Mutations in a minibinder against a winged helix-turn-helix regulator

The surface covered by the binder ran across helices, strands and loops of a winged helix-turn-helix transcriptional regulator from Shimazuella. It combined several arginines and a lysine with polar, aromatic and small nonpolar side chains. The target sequence may represent just one domain of the protein.

Target sequence: MPYFDEIDGCTVENILKMISGKWKPSILYELFQRTMRFGQLQKALPTVSRQVLTTQLRELERDGLINRKVYTVMPPKVEYTISKLGKEIEPILTKVARLHDEMKWNEKK

Starting sequence of the 64-residue minibinder: MSKKDKEAFKKFFKENKDFLKDDEVDDDGKYEYALAYLDENGIDVEKLNSDIDKEFKKEMKKLQ

Here is the predicted structure of the unmutated complex.
Amino acid sequence: MPYFDEIDGCTVENILKMISGKWKPSILYELFQRTMRFGQLQKALPTVSRQVLTTQLRELERDGLINRKVYTVMPPKVEYTISKLGKEIEPILTKVARLHDEMKWNEKK
Amino acid sequence: MSKKDKEAFKKFFKENKDFLKDDEVDDDGKYEYALAYLDENGIDVEKLNSDIDKEFKKEMKKLQ
Repeated sequence: MPYFDEIDGCTVENILKMISGKWKPSILYELFQRTMRFGQLQKALPTVSRQVLTTQLRELERDGLINRKVYTVMPPKVEYTISKLGKEIEPILTKVARLHDEMKWNEKK
Repeated sequence: MSKKDKEAFKKFFKENKDFLKDDEVDDDGKYEYALAYLDENGIDVEKLNSDIDKEFKKEMKKLQ
């Protein structure tokens, strides 16, 4: 059996790239709970710059993990929601966070 | 930013003046709506991110 072939590392890498980084897991966790506007996300993540938050949200939208809805009825607003695909990521992120807590990884540093 | 990009931006400010002057809407919300408008008009907001932020601040200052 070829050792490259069982669990395609490129497939895993692609998924991890979609959800990894300093901000994307935190953005996703906020959106698992409720629909949010940009200002609400900024308040929840006060150390991220406006430019970085914009980039992170556009990447998540492009990857299909969140939806961006523009309402032109006054007052206009832009809302972010978790997509159907993004919702399937929730148990994965929850399990990673639970594993981290169970291992007490940060305390060993 | 191109001349076309700047014209789209000026049109946004003209059409949304009341919303942009509304103190009950925070500046981050106004900014995101500006990005949505520019995006709809075919402007690459990710590539022009810094330029757009500068122009938004400039135009908001004019409204004060």

All structures and binding effects described here were computed, and none was measured. The starting design could not be placed reliably on the target. Each trial mutated the parent sequence, meaning the best binder up to that point, and was compared with it.

In trial 1, E32D in binder helix 2 and N49D in helix 3 reduced predicted binding. The first mutation shortened an acidic side chain, and the second turned an amide into an acid. Neither parent nor variant had a dependable position on the target, so no contacts could explain the difference. Both mutations were dropped.

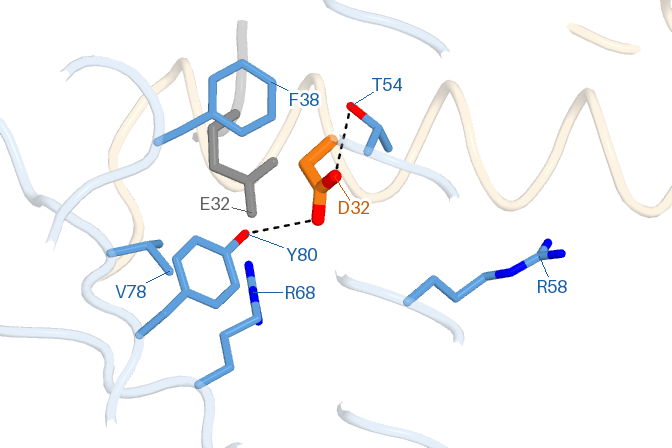
E32D is shown with target Phe38, Arg58, Arg68, Val78 and Tyr80, with the old side chain gray, the new one orange and target residues blue. Dashes in these pictures mark polar contacts in a single prediction; the description keeps to bonds found in a majority of the models.

Trial 2 combined F19Y in helix 1 with G29D in helix 2, and predicted affinity increased greatly. The binder now had a defined position, with its Tyr19 against target Pro76. Binder Asp29 lay along target Arg37, formed a salt bridge with it, and hydrogen-bonded to the backbone of target Phe38 and Gly39. Backbone NH groups near the start of a helix are good partners for a carboxylate, which glycine lacks. This offered a plausible anchor, although the trial did not separate the two mutations. Both entered the parent sequence.

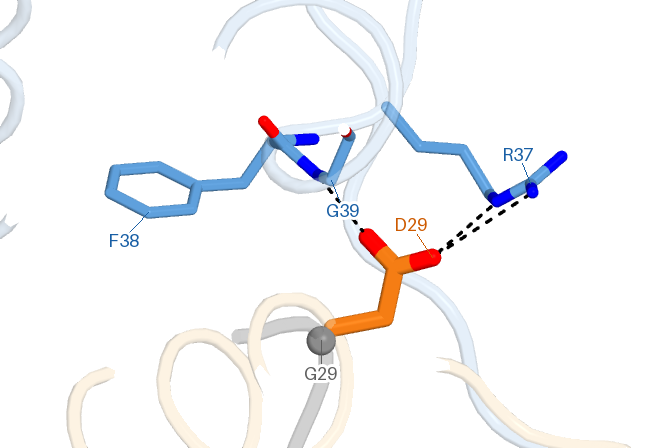
G29D is shown with target Arg37, Phe38 and Gly39.

Trial 3 made E32D alone, and the modelled interface improved. Binder Glu32 had contacted target Phe38, Val78 and Tyr80, with a hydrogen bond to Tyr80 and a salt bridge to target Arg68. Asp32 kept all of this except the salt bridge, while neighbouring binder Tyr33 gained contact with target Val78. The shorter acid may have let helix 2 sit more snugly against the target strands. E32D was carried forward. Its earlier appearance had been in a different background and alongside N49D, so that result had said little about it individually.

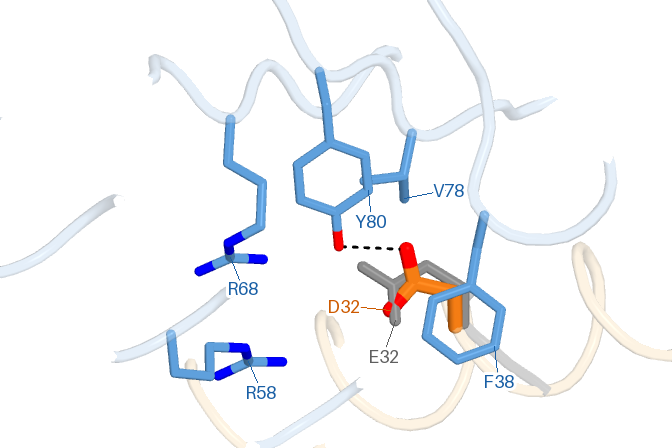
E32D is shown with target Phe38, Arg58, Arg68, Val78 and Tyr80.

The mutations of trial 4, L35S in helix 2 and E46Q in helix 3, were expected to reduce affinity. Binder Leu35 had rested against target Thr54, whereas Ser35 hydrogen-bonded to target Arg58. At binder position 46, glutamine stayed against Arg58 but lost the glutamate's salt bridge to target Arg62. The new hydrogen bond, and an added contact between binder Tyr31 and target Phe38, apparently did not make up for the lost nonpolar contact and charge pair. The parent sequence was retained.

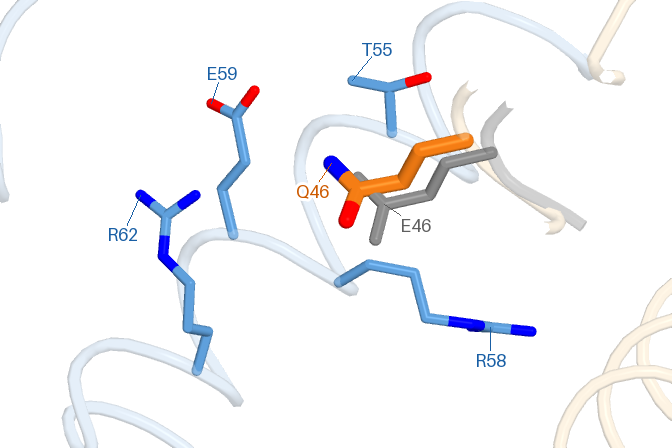
E46Q is shown with target Thr55, Arg58, Glu59 and Arg62.

With D32T and L35F in trial 5, the modelled interface deteriorated sharply. Binder Thr32 still touched target Phe38 and Val78 and hydrogen-bonded to Tyr80, but no longer lay against that tyrosine. Binder Phe35 met target Thr54, as leucine had. Binder Tyr19 gained a hydrogen bond to the backbone of target Pro76, but helix 2 loosened: its Asp28 left target Gln42, its Asp29 lost the backbone bond to target Phe38, and its Ala36 left target Val70. A branched, neutral residue at 32, a bulky ring at 35, or both may have shifted the helix. Neither was kept.

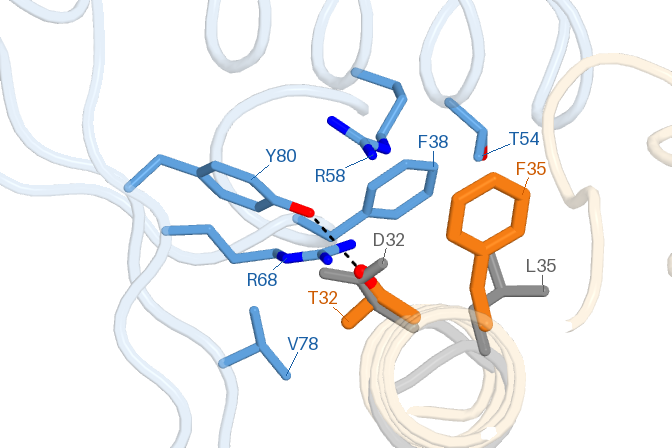
D32T and L35F are shown with target Phe38, Thr54, Arg58, Arg68, Val78 and Tyr80.

Trial 6 paired D32I with D39N, both in helix 2, and predicted affinity decreased steeply. The variant could no longer be positioned reliably. Isoleucine could not make the hydrogen bond from binder Asp32 to target Tyr80, and asparagine lacked the charge with which binder Asp39 had bridged target Arg58 and Arg68. Removing these acids together from a positively charged surface was a likely cause, though their shares were unknown. The pair was discarded.

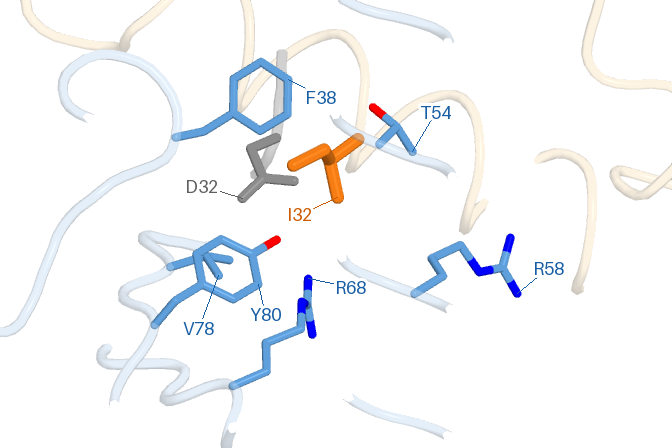
D32I is shown with target Phe38, Thr54, Arg58, Arg68, Val78 and Tyr80.

In trial 7, the reversions D29G and D32E greatly reduced predicted binding. Binder Gly29 made no lasting contact where aspartate had engaged target Arg37 and the adjoining backbone. Binder Glu32 recovered its salt bridge to target Arg68, but binder Tyr33 lost target Val78 and binder Asp26 lost its salt bridge to target Lys43. The fall was larger than the gain from E32D in trial 3, which suggested that Asp29 made a contribution of its own. Both aspartates stayed in the parent sequence.

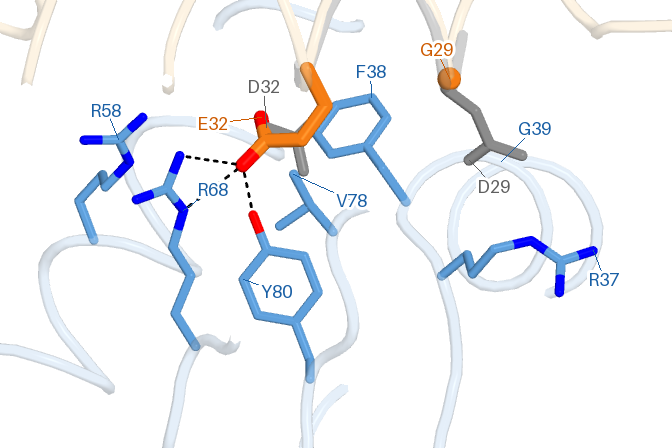
D29G and D32E are shown with target Arg37, Phe38, Gly39, Arg58, Arg68, Val78 and Tyr80.

Trial 8 introduced D29E and Y31Q in helix 2, which were expected to reduce affinity substantially. The model gave no trustworthy placement for the binder. Glutamate preserved the charge at binder position 29, but its extra length may have prevented it from meeting target Arg37 and the backbone together. Glutamine replaced the binder Tyr31 ring that had lain against target Arg50. Either change could have been responsible, and neither was adopted.

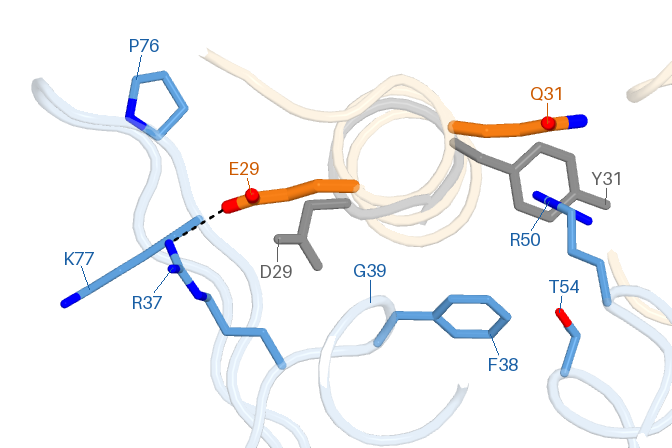
D29E and Y31Q are shown with target Arg37, Phe38, Gly39, Arg50, Thr54 and Pro76.

Predicted binding was essentially unchanged by Y19F and D39S in trial 9. Binder Phe19 contacted target Pro76 as tyrosine had, suggesting that the hydroxyl was dispensable here. Binder Ser39 replaced the salt bridges to target Arg58 and Arg68 with a hydrogen bond to Arg58. A charge at 39 therefore seemed optional in this background, pointing tentatively to D32I as the more damaging mutation of trial 6. The parent sequence stayed as it was.

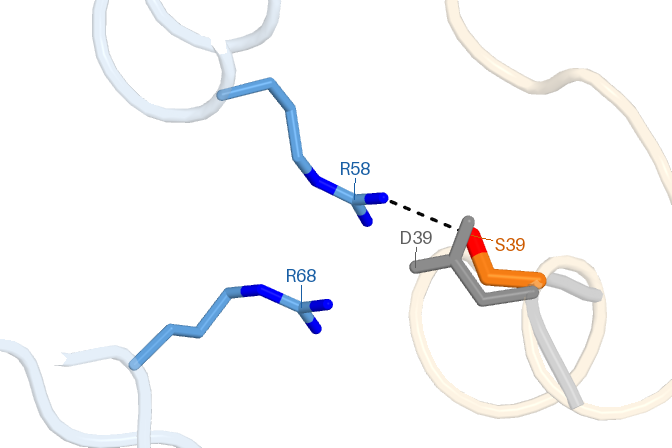
D39S is shown with target Arg58 and Arg68.

Trial 10 tested E46I, and predicted affinity held about level. Binder Ile46 gave up the salt bridge to target Arg62, remained against target Arg58 and added contact with target Thr54. Nonpolar contact may have compensated for the charge pair, or the pair may have been worth little. The latter reading would implicate L35S in trial 4. E46I was not carried forward.

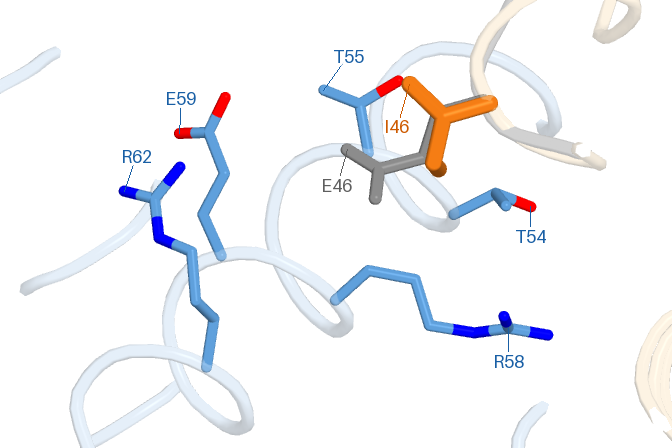
E46I is shown with target Thr54, Thr55, Arg58, Glu59 and Arg62.

N49S, in trial 11, left predicted binding about the same. Binder Asn49 had touched target Gln51 and hydrogen-bonded to its backbone and to target Thr55. Serine kept only the contact with Gln51, while binder Tyr31 picked up target Phe38. The asparagine's hydrogen bonds seemed to add little, perhaps because water could satisfy the same groups. Asn49 remained in the parent sequence.

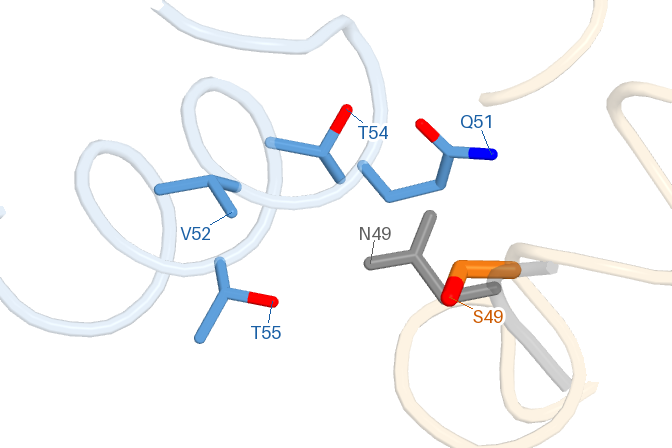
N49S is shown with target Gln51, Val52, Thr54 and Thr55.

Trial 12 combined Y19F with N49R, and the modelled interface deteriorated markedly. Binder Phe19 still met target Pro76. Binder Arg49 touched target Gln51 without the asparagine's hydrogen bonds, just as serine had, so the contacts alone did not explain the drop. Since Y19F had been tolerated in trial 9, arginine was the likelier cause, possibly through its bulk or its positive charge near an arginine-rich surface. Both mutations were set aside.

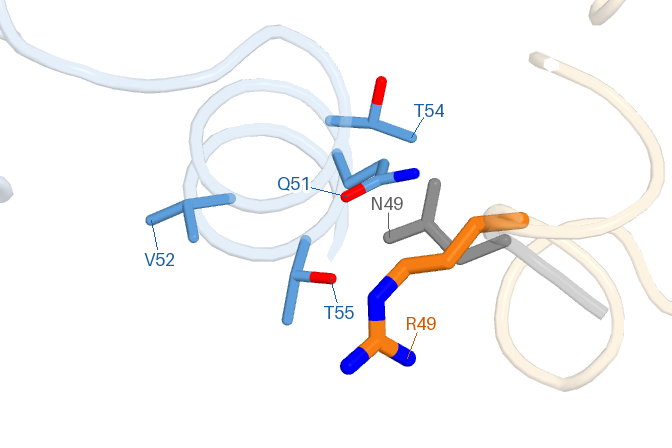
N49R is shown with target Gln51, Val52, Thr54 and Thr55.

For Y33T and A36L in helix 2, the mutations of trial 13, predicted affinity decreased greatly. Binder Tyr33 had spanned target Val70, Pro76 and Val78, whereas threonine reached only Pro76. Binder Leu36 kept the alanine's contact with Val70 and extended to Val78, which binder Asp32 no longer touched. New contacts from binder Tyr19 to target Pro75 and from binder Tyr31 to target Phe38 did not compensate. The broad ring probably covered this nonpolar patch better, and leucine may also have crowded it. The parent sequence was retained.

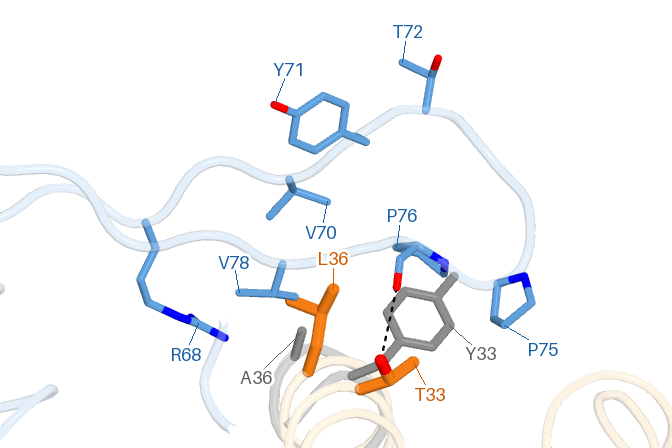
Y33T and A36L are shown with target Arg68, Val70, Pro76 and Val78.

Trial 14 made Y19V together with D53H in helix 3, and predicted binding was strongly reduced. Binder Val19 touched target Pro75 instead of Pro76. Binder Asp53 had formed a salt bridge to target Arg50 and a hydrogen bond to target Gln51. Histidine lay against and hydrogen-bonded to both, but lacked the negative charge. Binder Tyr31 again gained target Phe38. The loss could have come from removing the ring at 19, the acid at 53, or both, and neither mutation was kept.

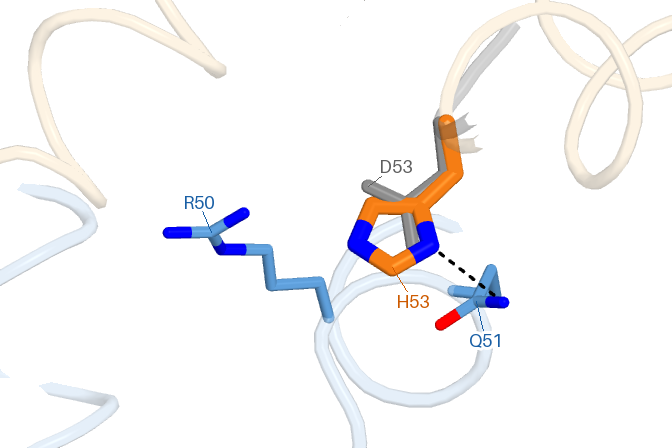
D53H is shown with target Arg50 and Gln51.

In trial 15, D39E and N49I were expected to enhance affinity. Binder Glu39 preserved the salt bridges to target Arg58 and Arg68. Binder Ile49 exchanged the asparagine's hydrogen bonds for nonpolar contact, lying against target Thr54 as well as Gln51. Binder Asp32 gained a salt bridge to Arg58, and binder Tyr31 met target Phe38, though that contact had also appeared in poorer variants. Isoleucine may have suited the threonine's methyl group, and the longer acid may have helped position Arg58, but the effects were not separated. Both mutations joined the parent sequence.

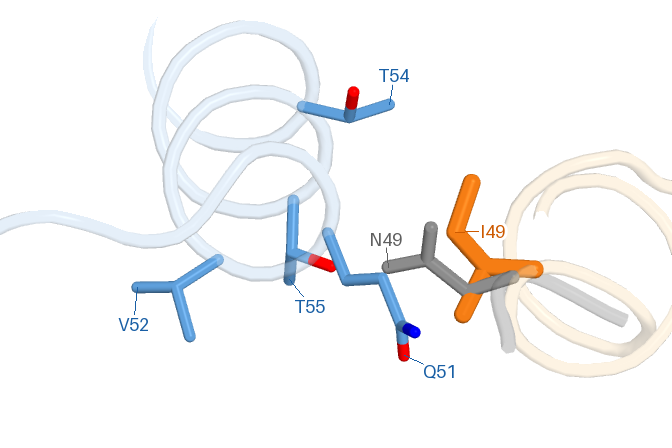
N49I is shown with target Gln51, Val52, Thr54 and Thr55.

With Y31R in trial 16, predicted binding showed no clear change. Binder Tyr31 had contacted target Phe38 and Arg50. Arginine left Phe38, put its positive charge beside Arg50 and hydrogen-bonded to target Thr54. Binder Glu39 gained side-chain contact with target Arg58, and binder Asp53 a hydrogen bond to target Gln51. Meanwhile, binder Asp28 lost target Gln42, binder Leu35 lost Thr54, and Asp53 lost its salt bridge to Arg50. These gains and losses may have roughly cancelled, and Tyr31 was retained.

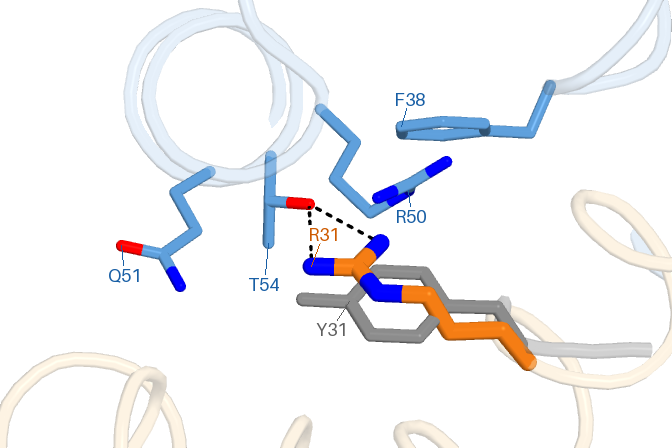
Y31R is shown with target Phe38, Arg50, Gln51 and Thr54.

The best design overall came from trial 15 and carried F19Y, G29D, E32D, D39E and N49I. Its interface was modelled with confidence, and its predicted affinity was far above that of the start.

Final sequence: MSKKDKEAFKKFFKENKDYLKDDEVDDDDKYDYALAYLEENGIDVEKLISDIDKEFKKEMKKLQ

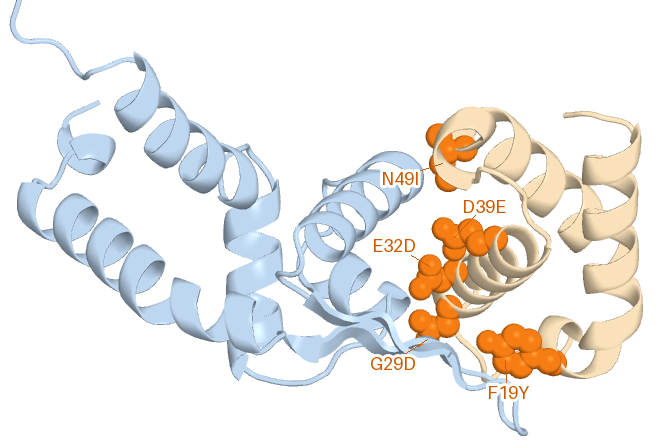
The whole final complex is shown with the target pale blue, the binder pale orange and the side chains that differ from the start as orange spheres.

The predictions favored a binder that met this target's arginines with acids and covered the nonpolar patches between them, mainly through helix 2. The best-supported choices were aspartate at binder position 29, for target Arg37 and the backbone of Phe38 and Gly39, and aspartate over glutamate at 32, for target Phe38, Val78 and Tyr80. Evidence from paired mutations favored an aromatic ring at binder position 19 against target Pro76, and Tyr33 with a small Ala36 over target Val70, Pro76 and Val78. It also favored binder Leu35 and Ile49 against target Thr54, and Glu39 between target Arg58 and Arg68. Binder Asp26 paired with target Lys43, and binder Asp28 and Asp53 with target Arg50, though none of these was tested alone.

Binder positions 31, 39 and 46 each tolerated a very different side chain, so not every salt bridge appeared necessary. The predictions argued against removing or lengthening the aspartates at 29 and 32, shrinking the rings at 19 and 33, replacing Leu35 with serine or phenylalanine, and placing arginine at 49, with the caution that most of these changes were made alongside another.